# Designing a helical minibinder against a DUF4440 domain-containing protein

Target sequence: MSLAPIGLALLLFSPQPQPQDQAPVPSPRDVASIEAVVAAVYDVISGPKGEPRDWDRFRSLFVPDARLIPVVVGPEGGATVRVLGVEDYILLADRAMAADGFFEREISRKVDRFGKLAHVFSTYESRRDEADLEPFARGINSFQLLDTGDGGWRVVTIYWDAERPDAPIPDAYLPPAAGPSPDRP

Starting binder sequence: MVDYDKAGKEVREKLREKMKSYGEETFQELWEKIKKKARKKGKSADEFVEWLKKIDKMYKESIFMLMLYLE

A model of the two together, with the target as the first chain:
Amino acid sequence: MSLAPIGLALLLFSPQPQPQDQAPVPSPRDVASIEAVVAAVYDVISGPKGEPRDWDRFRSLFVPDARLIPVVVGPEGGATVRVLGVEDYILLADRAMAADGFFEREISRKVDRFGKLAHVFSTYESRRDEADLEPFARGINSFQLLDTGDGGWRVVTIYWDAERPDAPIPDAYLPPAAGPSPDRP
Amino acid sequence: MVDYDKAGKEVREKLREKMKSYGEETFQELWEKIKKKARKKGKSADEFVEWLKKIDKMYKESIFMLMLYLE
Repeated sequence: MSLAPIGLALLLFSPQPQPQDQAPVPSPRDVASIEAVVAAVYDVISGPKGEPRDWDRFRSLFVPDARLIPVVVGPEGGATVRVLGVEDYILLADRAMAADGFFEREISRKVDRFGKLAHVFSTYESRRDEADLEPFARGINSFQLLDTGDGGWRVVTIYWDAERPDAPIPDAYLPPAAGPSPDRP
Repeated sequence: MVDYDKAGKEVREKLREKMKSYGEETFQELWEKIKKKARKKGKSADEFVEWLKKIDKMYKESIFMLMLYLE
């Protein structure tokens, strides 16, 4: 009789660790394509005043160590960044957005893909009410995305800056000029 | 040490009213961060008031961005 079978059986009875992140599983539709995961990010953060956002859905769209990185411009004109984890962003966003409506949508997109990597330079508009004629803010989200191969797409990083009077969004990152219909961005 | 509560009282009350829907506890946290940032920058009372007016104007539509600036 060999001691190896006993030792192996004891190792096989060790509890398997549960997934440490316990991250929510995304809806397959949310992560089925580059376009889908970007749209899901905009959709999940959008909602009327007083409506809780589905932060578990939000978490499901990101890799575990994802970063959200706003450019922050101070009143003296200097620029810095804040490097937030997903939970850091949720804490700030939940507090700031719960008191007001917030609706963000993409108006222009440039996509580059190589292998498992995709970059999306996504121009956004933000409104307090979805029906507002004018946004209160515009800017560009730089998405870095990962094709996981078995679970769909995930956000690795969102790096963004808001439009300012001294830094207008270039025409290349805006929709084509509207014709006679001003309702089309 | 500069008394920022006294110096900034007028703009503080405008900010409080703007943040009414966020609740008093959140406003107080934000105000303490404003004072902390001003103290780290070494602002005089007059510099504080002018700086406070600028950040109020700059972030008038986005408390989220103000919170990020203050972190």

The target was a bacterial DUF4440 domain-containing protein, and the binder was a 71-residue minibinder built from helices. The structures and binding effects described here were all predicted; nothing was measured, and whether any of these designs binds is unknown.

The site on the target had two characters. One was a helical face formed by D88, Y89, L92, A93, R95, A96 and A99, mostly nonpolar but with charge at D88 and R95. The other was an edge of strands and loops: P70 to G74, R82 to L84, P75, E76 and R128.

In the starting model, the binder's Y22, T26, E29 and F64 faced the target helix, with E29 forming a salt bridge to R95. The binder's K54, I55, M58, Y59, L68 and Y69 covered the strand edge, and E61 made a backbone hydrogen bond to R128. Each mutant below was compared with the parent sequence, meaning the best design up to that point.

## D56→Y + M58→L + E71→W

In the parent sequence, D56 had no steady contact with the target, M58 packed against G74 and P75, and E71 only grazed R82. The triple mutant was predicted to improve binding, and it became the new parent sequence. Y56 still touched nothing steadily, while L58 and W71 made only light contacts. Elsewhere, the binder's Y22 shifted from A96 and A99 toward L92, and the S21 side chain gained a hydrogen bond to the backbone of R95. These contacts do not clearly explain the gain, and no single mutation can claim it.

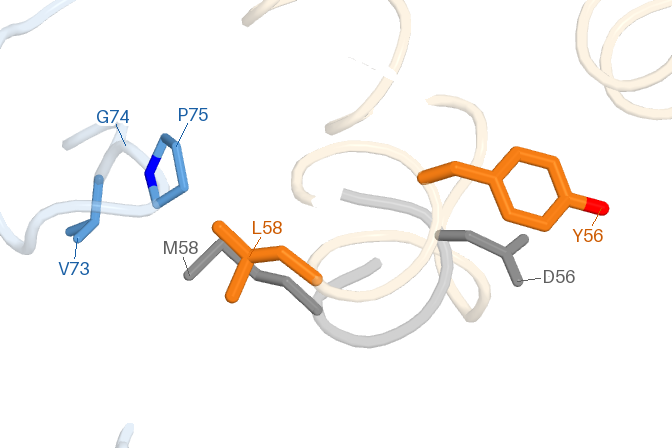
Close-up of the binder mutations M58→L and D56→Y near target residues V73, G74 and P75, with old side chains in gray, new ones in orange and target residues in blue. Throughout, dashed lines are the polar contacts of just the one model drawn; some don't hold up in repeat predictions, and the text doesn't count them.

## I55→F + E61→K + F64→K

I55 packed on P75, E61 held R128 through its backbone, and F64 lay against Y89, L92, A93 and W160 of the target. Predicted binding was about the same for this mutant, so the parent sequence stayed. F55 still covered P75, and K61 kept the backbone hydrogen bond. K64 packed on Y89, L92 and A96 and added a hydrogen bond to Y89. Lysine's long hydrocarbon chain may have stood in for part of the lost ring.

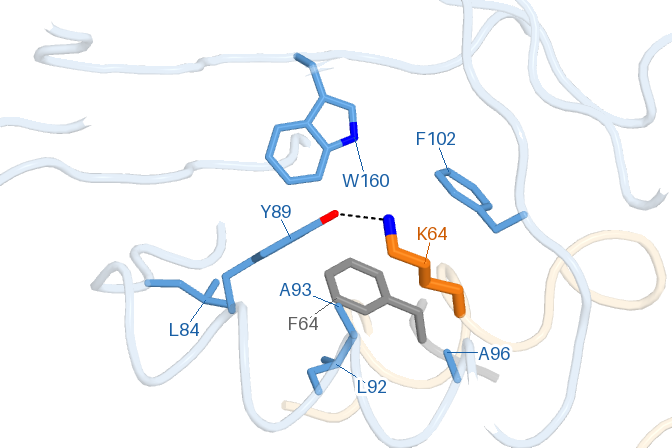
Close-up of the binder mutation F64→K near target residues L84, Y89, L92, A93, A96, F102 and W160.

## K43→L

K43 sat in a binder loop, with no steady contact to the target. Changing it alone was predicted to improve binding, and L43 was carried forward. The new leucine did not touch the target either. The differences appeared on helix 1, where S21 now hydrogen-bonded to the backbone of A99 and Y22 packed on A96 again. How a loop residue away from the interface would bring this about is not evident from the contacts.

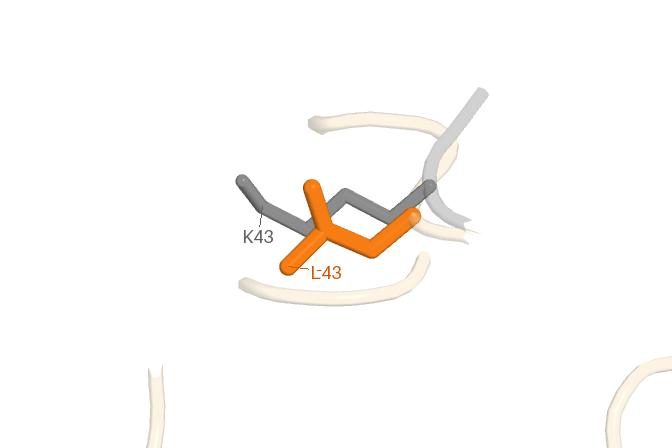
Close-up of the binder mutation K43→L, with no target residue close enough to be drawn.

## K37→R + I55→V + E61→M

K37 lay close to R82, a residue of like charge, while I55 packed on P75 and E61 made its backbone hydrogen bond to R128. This mutant was predicted to impair binding, and the parent sequence was kept. V55 and M61 preserved the contacts of the residues they replaced, and R37 had no steady contact. The losses lay elsewhere: K54 came off P75, L68 came off L84, and Y69 lost its backbone hydrogen bond to R82. That loosening fits the poorer prediction, but the three mutations cannot be separated.

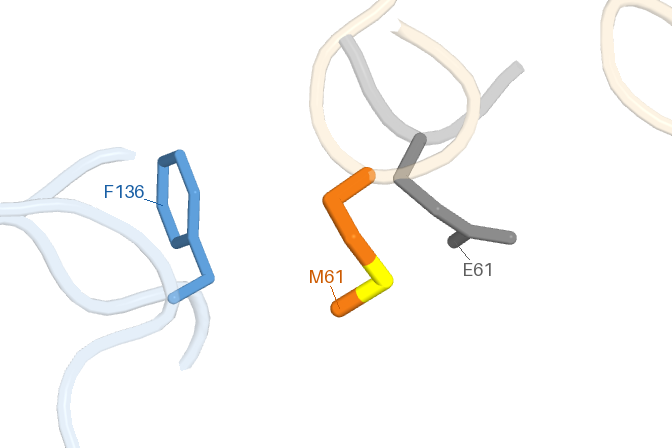
Close-up of the binder mutation E61→M near target residue F136.

## K54→Y + Y59→F + M67→P

K54 packed on P75, the Y59 side chain hydrogen-bonded to the backbone of V73, and M67 packed on L92. Binding was predicted to be strongly impaired, and the parent sequence was retained. The model gave no reliable placement for the mutant, so its new contacts cannot be read. Proline is usually a poor fit inside a helix, which makes P67 a plausible contributor, though the other two mutations may also have mattered.

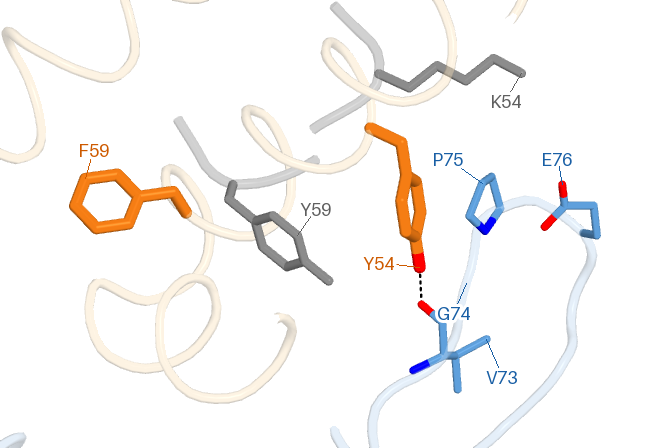
Close-up of the binder mutations K54→Y and Y59→F near target residues V73, G74, P75 and E76.

## Y22→F + T26→A + F64→I

All three residues faced the target helix: Y22 packed on R95, A96 and A99, T26 on R95, and F64 on Y89, L92, A93 and A96. The mutant was predicted to impair binding severely, leaving the parent sequence in place. F22 kept A96 and A99, A26 lost its contact, and I64 reached only L92 and A96. The smaller side chains probably covered less of the helix, but the loss cannot be pinned on one of them.

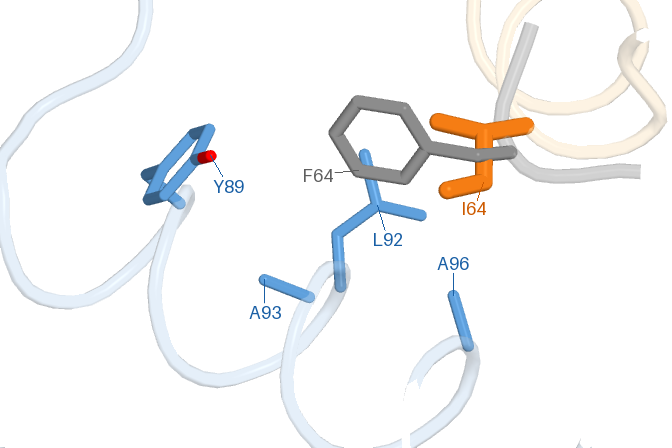
Close-up of the binder mutation F64→I near target residues Y89, L92, A93 and A96.

## Y59→Q

Here Y59, whose side chain hydrogen-bonded to the backbone of V73, was changed alone. The prediction was a large loss of binding, and Y59 stayed in the parent sequence. Q59 made no steady contact, S21 lost its hydrogen bond to A99, and L58 no longer packed on P75. Glutamine can form hydrogen bonds, but it is smaller than tyrosine and has no ring, so being polar was apparently not enough.

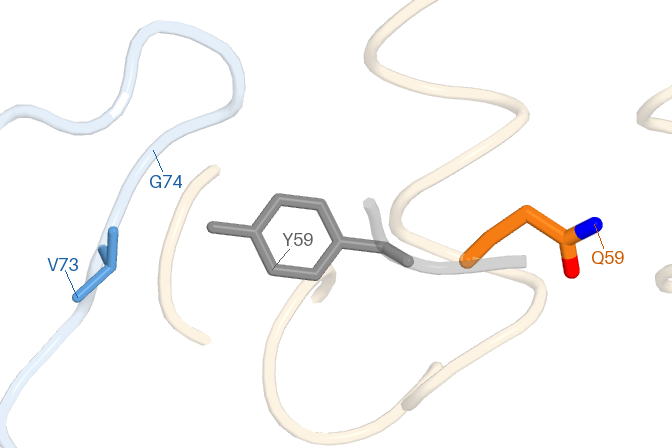
Close-up of the binder mutation Y59→Q near target residues V73 and G74.

## T26→V

T26 packed on R95 of the target. Replacing it left predicted binding essentially unchanged, and the parent sequence stood. V26 still packed on R95, although L58 lost its contact with P75. Valine and threonine are similar in size, so the hydroxyl group was probably not essential here.

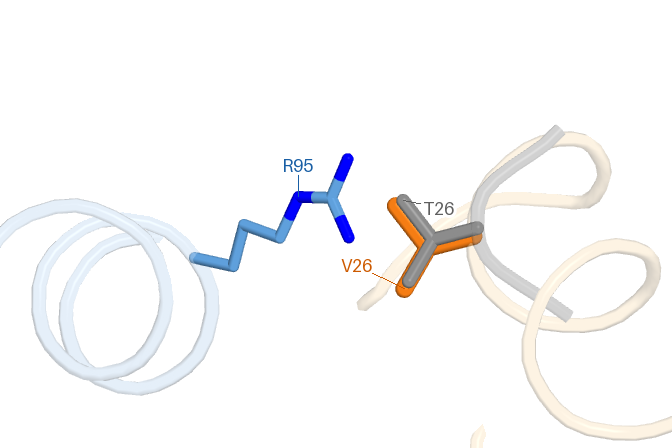
Close-up of the binder mutation T26→V near target residue R95.

## K41→R + W51→F + L58→A

K41 had no steady target contact, W51 lightly touched P75 and E76, and L58 packed on P75. Together the mutations were predicted to improve binding, and all three entered the parent sequence. R41 formed a salt bridge with E76, F51 and A58 both packed on P75, and Y59 gained packing on P75 as well. L68 lost its contact with L84. The new pairing of opposite charges may have helped, but the trial does not isolate it.

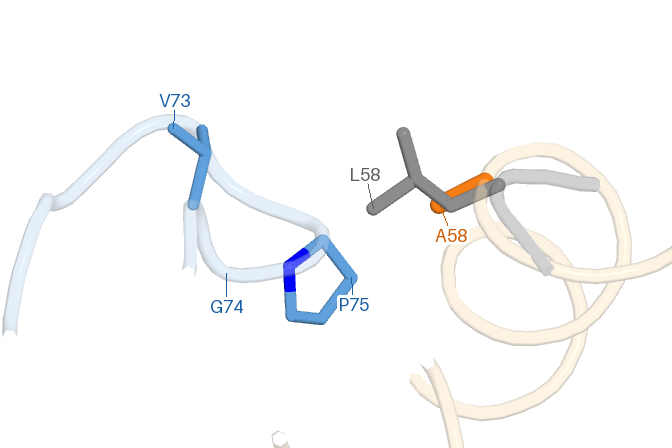
Close-up of the binder mutation L58→A near target residues V73, G74 and P75.

## Y59→I

By now Y59 both hydrogen-bonded to the backbone of V73 and packed on P75. Its replacement was predicted to impair binding greatly, so the tyrosine remained. No trustworthy pose emerged for the mutant. Isoleucine is nonpolar and its side chain cannot form a hydrogen bond, which probably cost the contact with V73.

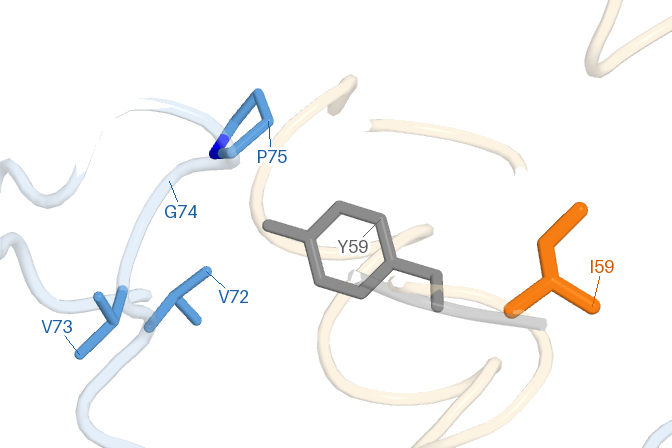
The binder mutation Y59→I laid onto the earlier design's pose, near target residues V72, V73, G74 and P75.

## L68→Q

L68 packed on P70 and made a backbone hydrogen bond to R82. With glutamine in its place, binding was predicted to be far weaker, and the parent sequence was unchanged. Again the model could not place the mutant reliably. A likely reason is that a polar amide is a poor substitute for leucine in a nonpolar contact.

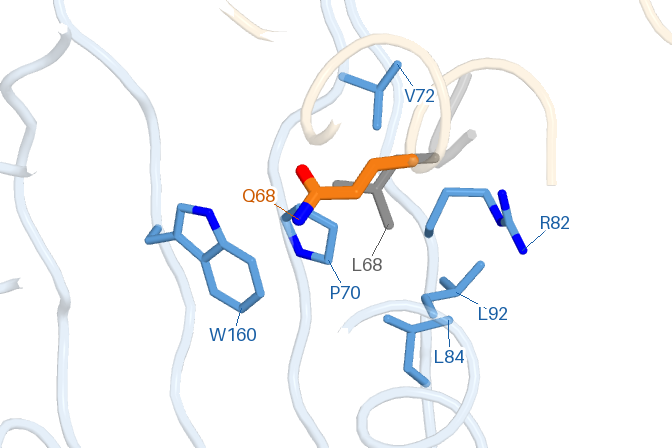
Close-up of the binder mutation L68→Q near target residues P70, V72, R82, L84, L92 and W160.

## K54→E + A58→R + E61→D

K54 and A58 both packed on P75, and E61 held R128 through its backbone. The mutant was predicted to impair binding, and the parent sequence was kept. Yet its contacts looked richer: E54 still packed on P75, D61 kept its backbone hydrogen bond, R58 packed on G74 and P75 and hydrogen-bonded to the backbone of V73, and Y69 gained a hydrogen bond to E76. Negative E54 may have been unwelcome near E76, but the mutations were not tested apart.

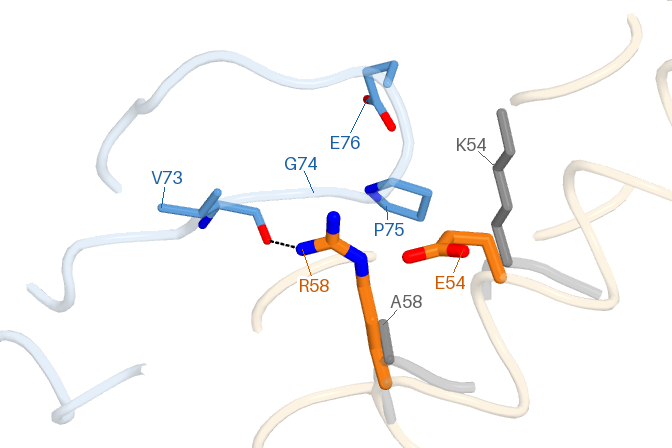
Close-up of the binder mutations A58→R and K54→E near target residues V73, G74, P75 and E76.

## K54→F

This mutant changed K54, which packed on P75, by itself. A large drop in binding was predicted, and the lysine stayed. F54 packed on both G74 and P75, and Y22 gained a hydrogen bond to D100, but F51 came off P75 and S21 lost its contacts with A99. The bulky ring may have disturbed its neighbors more than its own packing repaid.

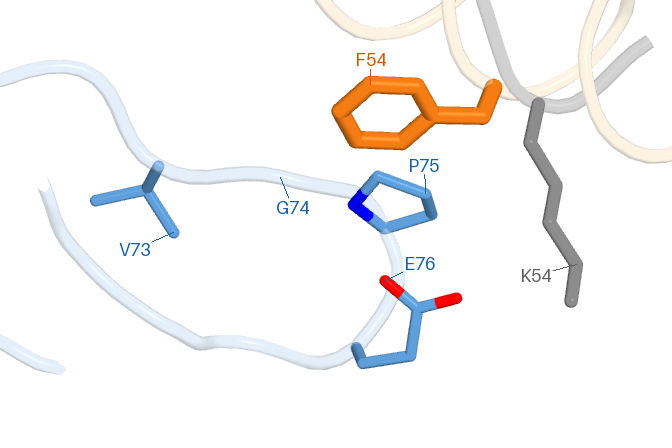
Close-up of the binder mutation K54→F near target residues V73, G74, P75 and E76.

## Y69→R

Y69 packed on V72, G74 and P75, and its backbone hydrogen-bonded to R82. Arginine here was predicted to impair binding strongly, and the parent sequence was retained. The mutant had no dependable pose, so its contacts are unknown. Losing the aromatic ring that covered this strand edge is the likeliest cause.

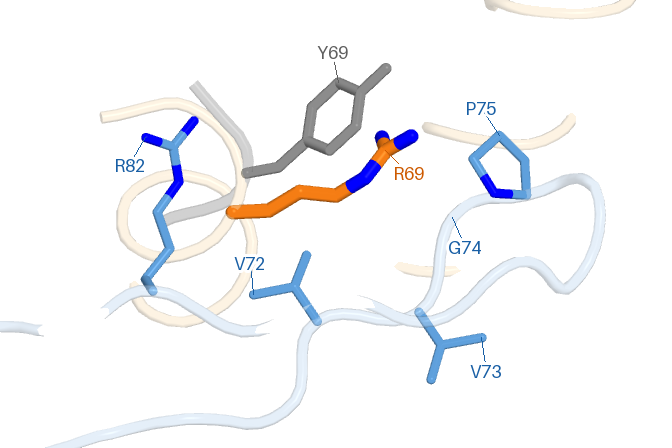
Close-up of the binder mutation Y69→R near target residues V72, V73, G74, P75 and R82.

## M67→F

M67 packed on L92 of the target helix. The phenylalanine mutant was predicted to bind much more weakly, so M67 remained. F67 touched both L92 and R95, and T26 gained a hydrogen bond to R95. In exchange, S21 lost its hydrogen bond to A99, and W71 lost its backbone hydrogen bond to R82. The stiffer, bulkier ring may simply have fitted less well than flexible methionine.

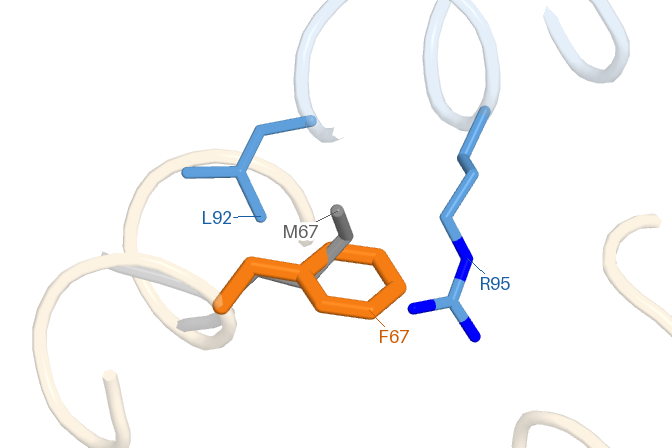
Close-up of the binder mutation M67→F near target residues L92 and R95.

## Y69→D

The same tyrosine, with its packing on V72, G74 and P75 and its backbone hydrogen bond to R82, was now replaced by a small acid. Predicted binding again fell sharply, and the parent sequence stood. D69 kept only V72, and Y59 lost its packing on P75. K54 did gain a salt bridge with E76, which evidently did not compensate. Aspartate is too small to replace the tyrosine's nonpolar surface.

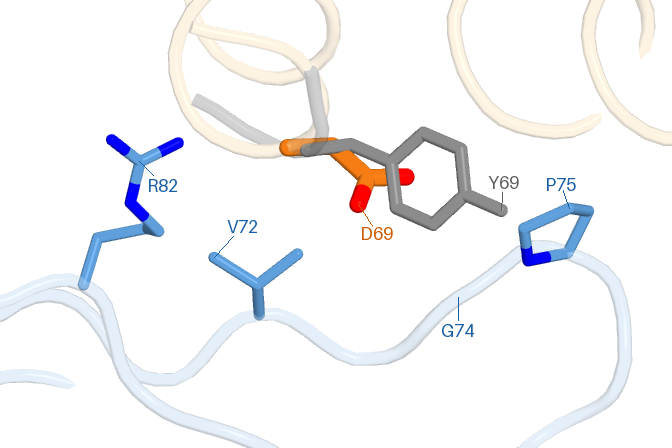
Close-up of the binder mutation Y69→D near target residues V72, G74, P75 and R82.

## K54→L

K54 still packed on P75 in the parent sequence. Leucine was predicted to impair binding, though less severely than phenylalanine had, and it was not adopted. L54 packed on P75 and E76, but the S21 hydrogen bond to A99 and the W71 backbone hydrogen bond to R82 were gone. Losing a positive charge near E76 may be part of the reason.

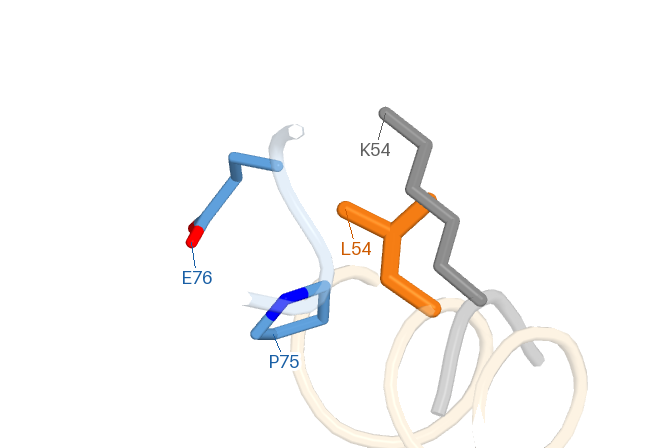
Close-up of the binder mutation K54→L near target residues P75 and E76.

## E29→D + E61→R + L68→Q

E29 formed the salt bridge with R95, E61 made its backbone hydrogen bond to R128, and L68 packed on P70 with a backbone hydrogen bond to R82. This mutant was predicted to impair binding severely, and the parent sequence was kept. All those contacts survived, and the R61 side chain added a hydrogen bond to the backbone of F136. M67, however, came off L92, and S21 lost its hydrogen bond to A99. L68→Q alone had already been predicted to be very harmful, so it probably accounts for much of the loss; the other two mutations remain unjudged.

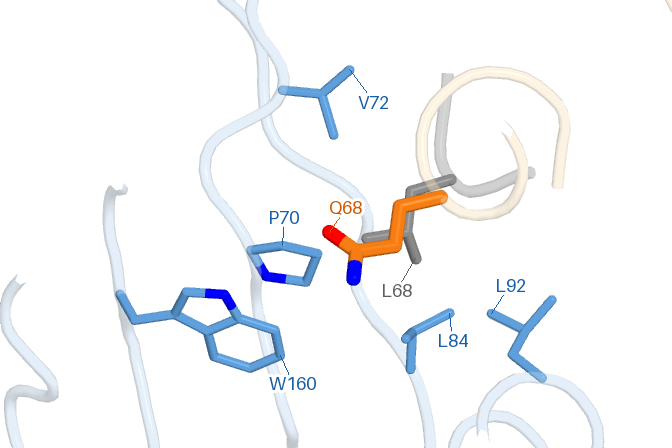
Close-up of the binder mutation L68→Q near target residues P70, V72, L84, L92 and W160.

## The best design

The best design was the parent sequence established by K41→R + W51→F + L58→A, which also carried D56→Y, E71→W and K43→L. It was predicted to bind far better than the starting sequence.

Best binder sequence: MVDYDKAGKEVREKLREKMKSYGEETFQELWEKIKKKARKRGLSADEFVEFLKKIYKAYKESIFMLMLYLW

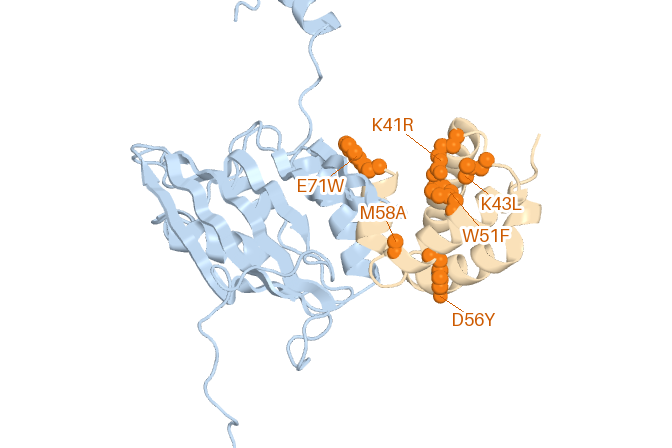
The whole final complex, with the target in pale blue, the binder in pale orange and the side chains that differ from the start shown as orange spheres.

## What this target wants from a binder

The predictions favor a tyrosine at binder position 59, where it can reach the backbone of V73 and pack on P75. Glutamine and isoleucine each failed there alone, so neither polarity nor a nonpolar surface seems sufficient by itself. They also favor tyrosine at position 69, as a broad aromatic cover for V72, G74 and P75; charged replacements of either sign did badly.

Position 68 calls for a nonpolar side chain such as leucine beside P70, and glutamine is best avoided. Position 67, against L92, favored methionine over phenylalanine, and proline there is a risk. At position 54 lysine was the best residue tried: phenylalanine and leucine were both worse alone, although both touched P75. A positive charge near E76 may matter, and R41 offers another.

Against the target helix, position 26 accepted threonine or valine beside R95. Position 64 is less settled, since lysine was tolerated and isoleucine appeared in a poor mutant, both times alongside other mutations. The salt bridge from E29 to R95 is worth keeping, though its value was never isolated. At position 61 the backbone hydrogen bond to R128 survived every side chain tried, so that contact does not depend on glutamate.

The broader lesson is that added contacts did not guarantee a better prediction. Several poor mutants kept or enlarged their local packing while contacts elsewhere were lost, and K43→L was favored without touching the target at all.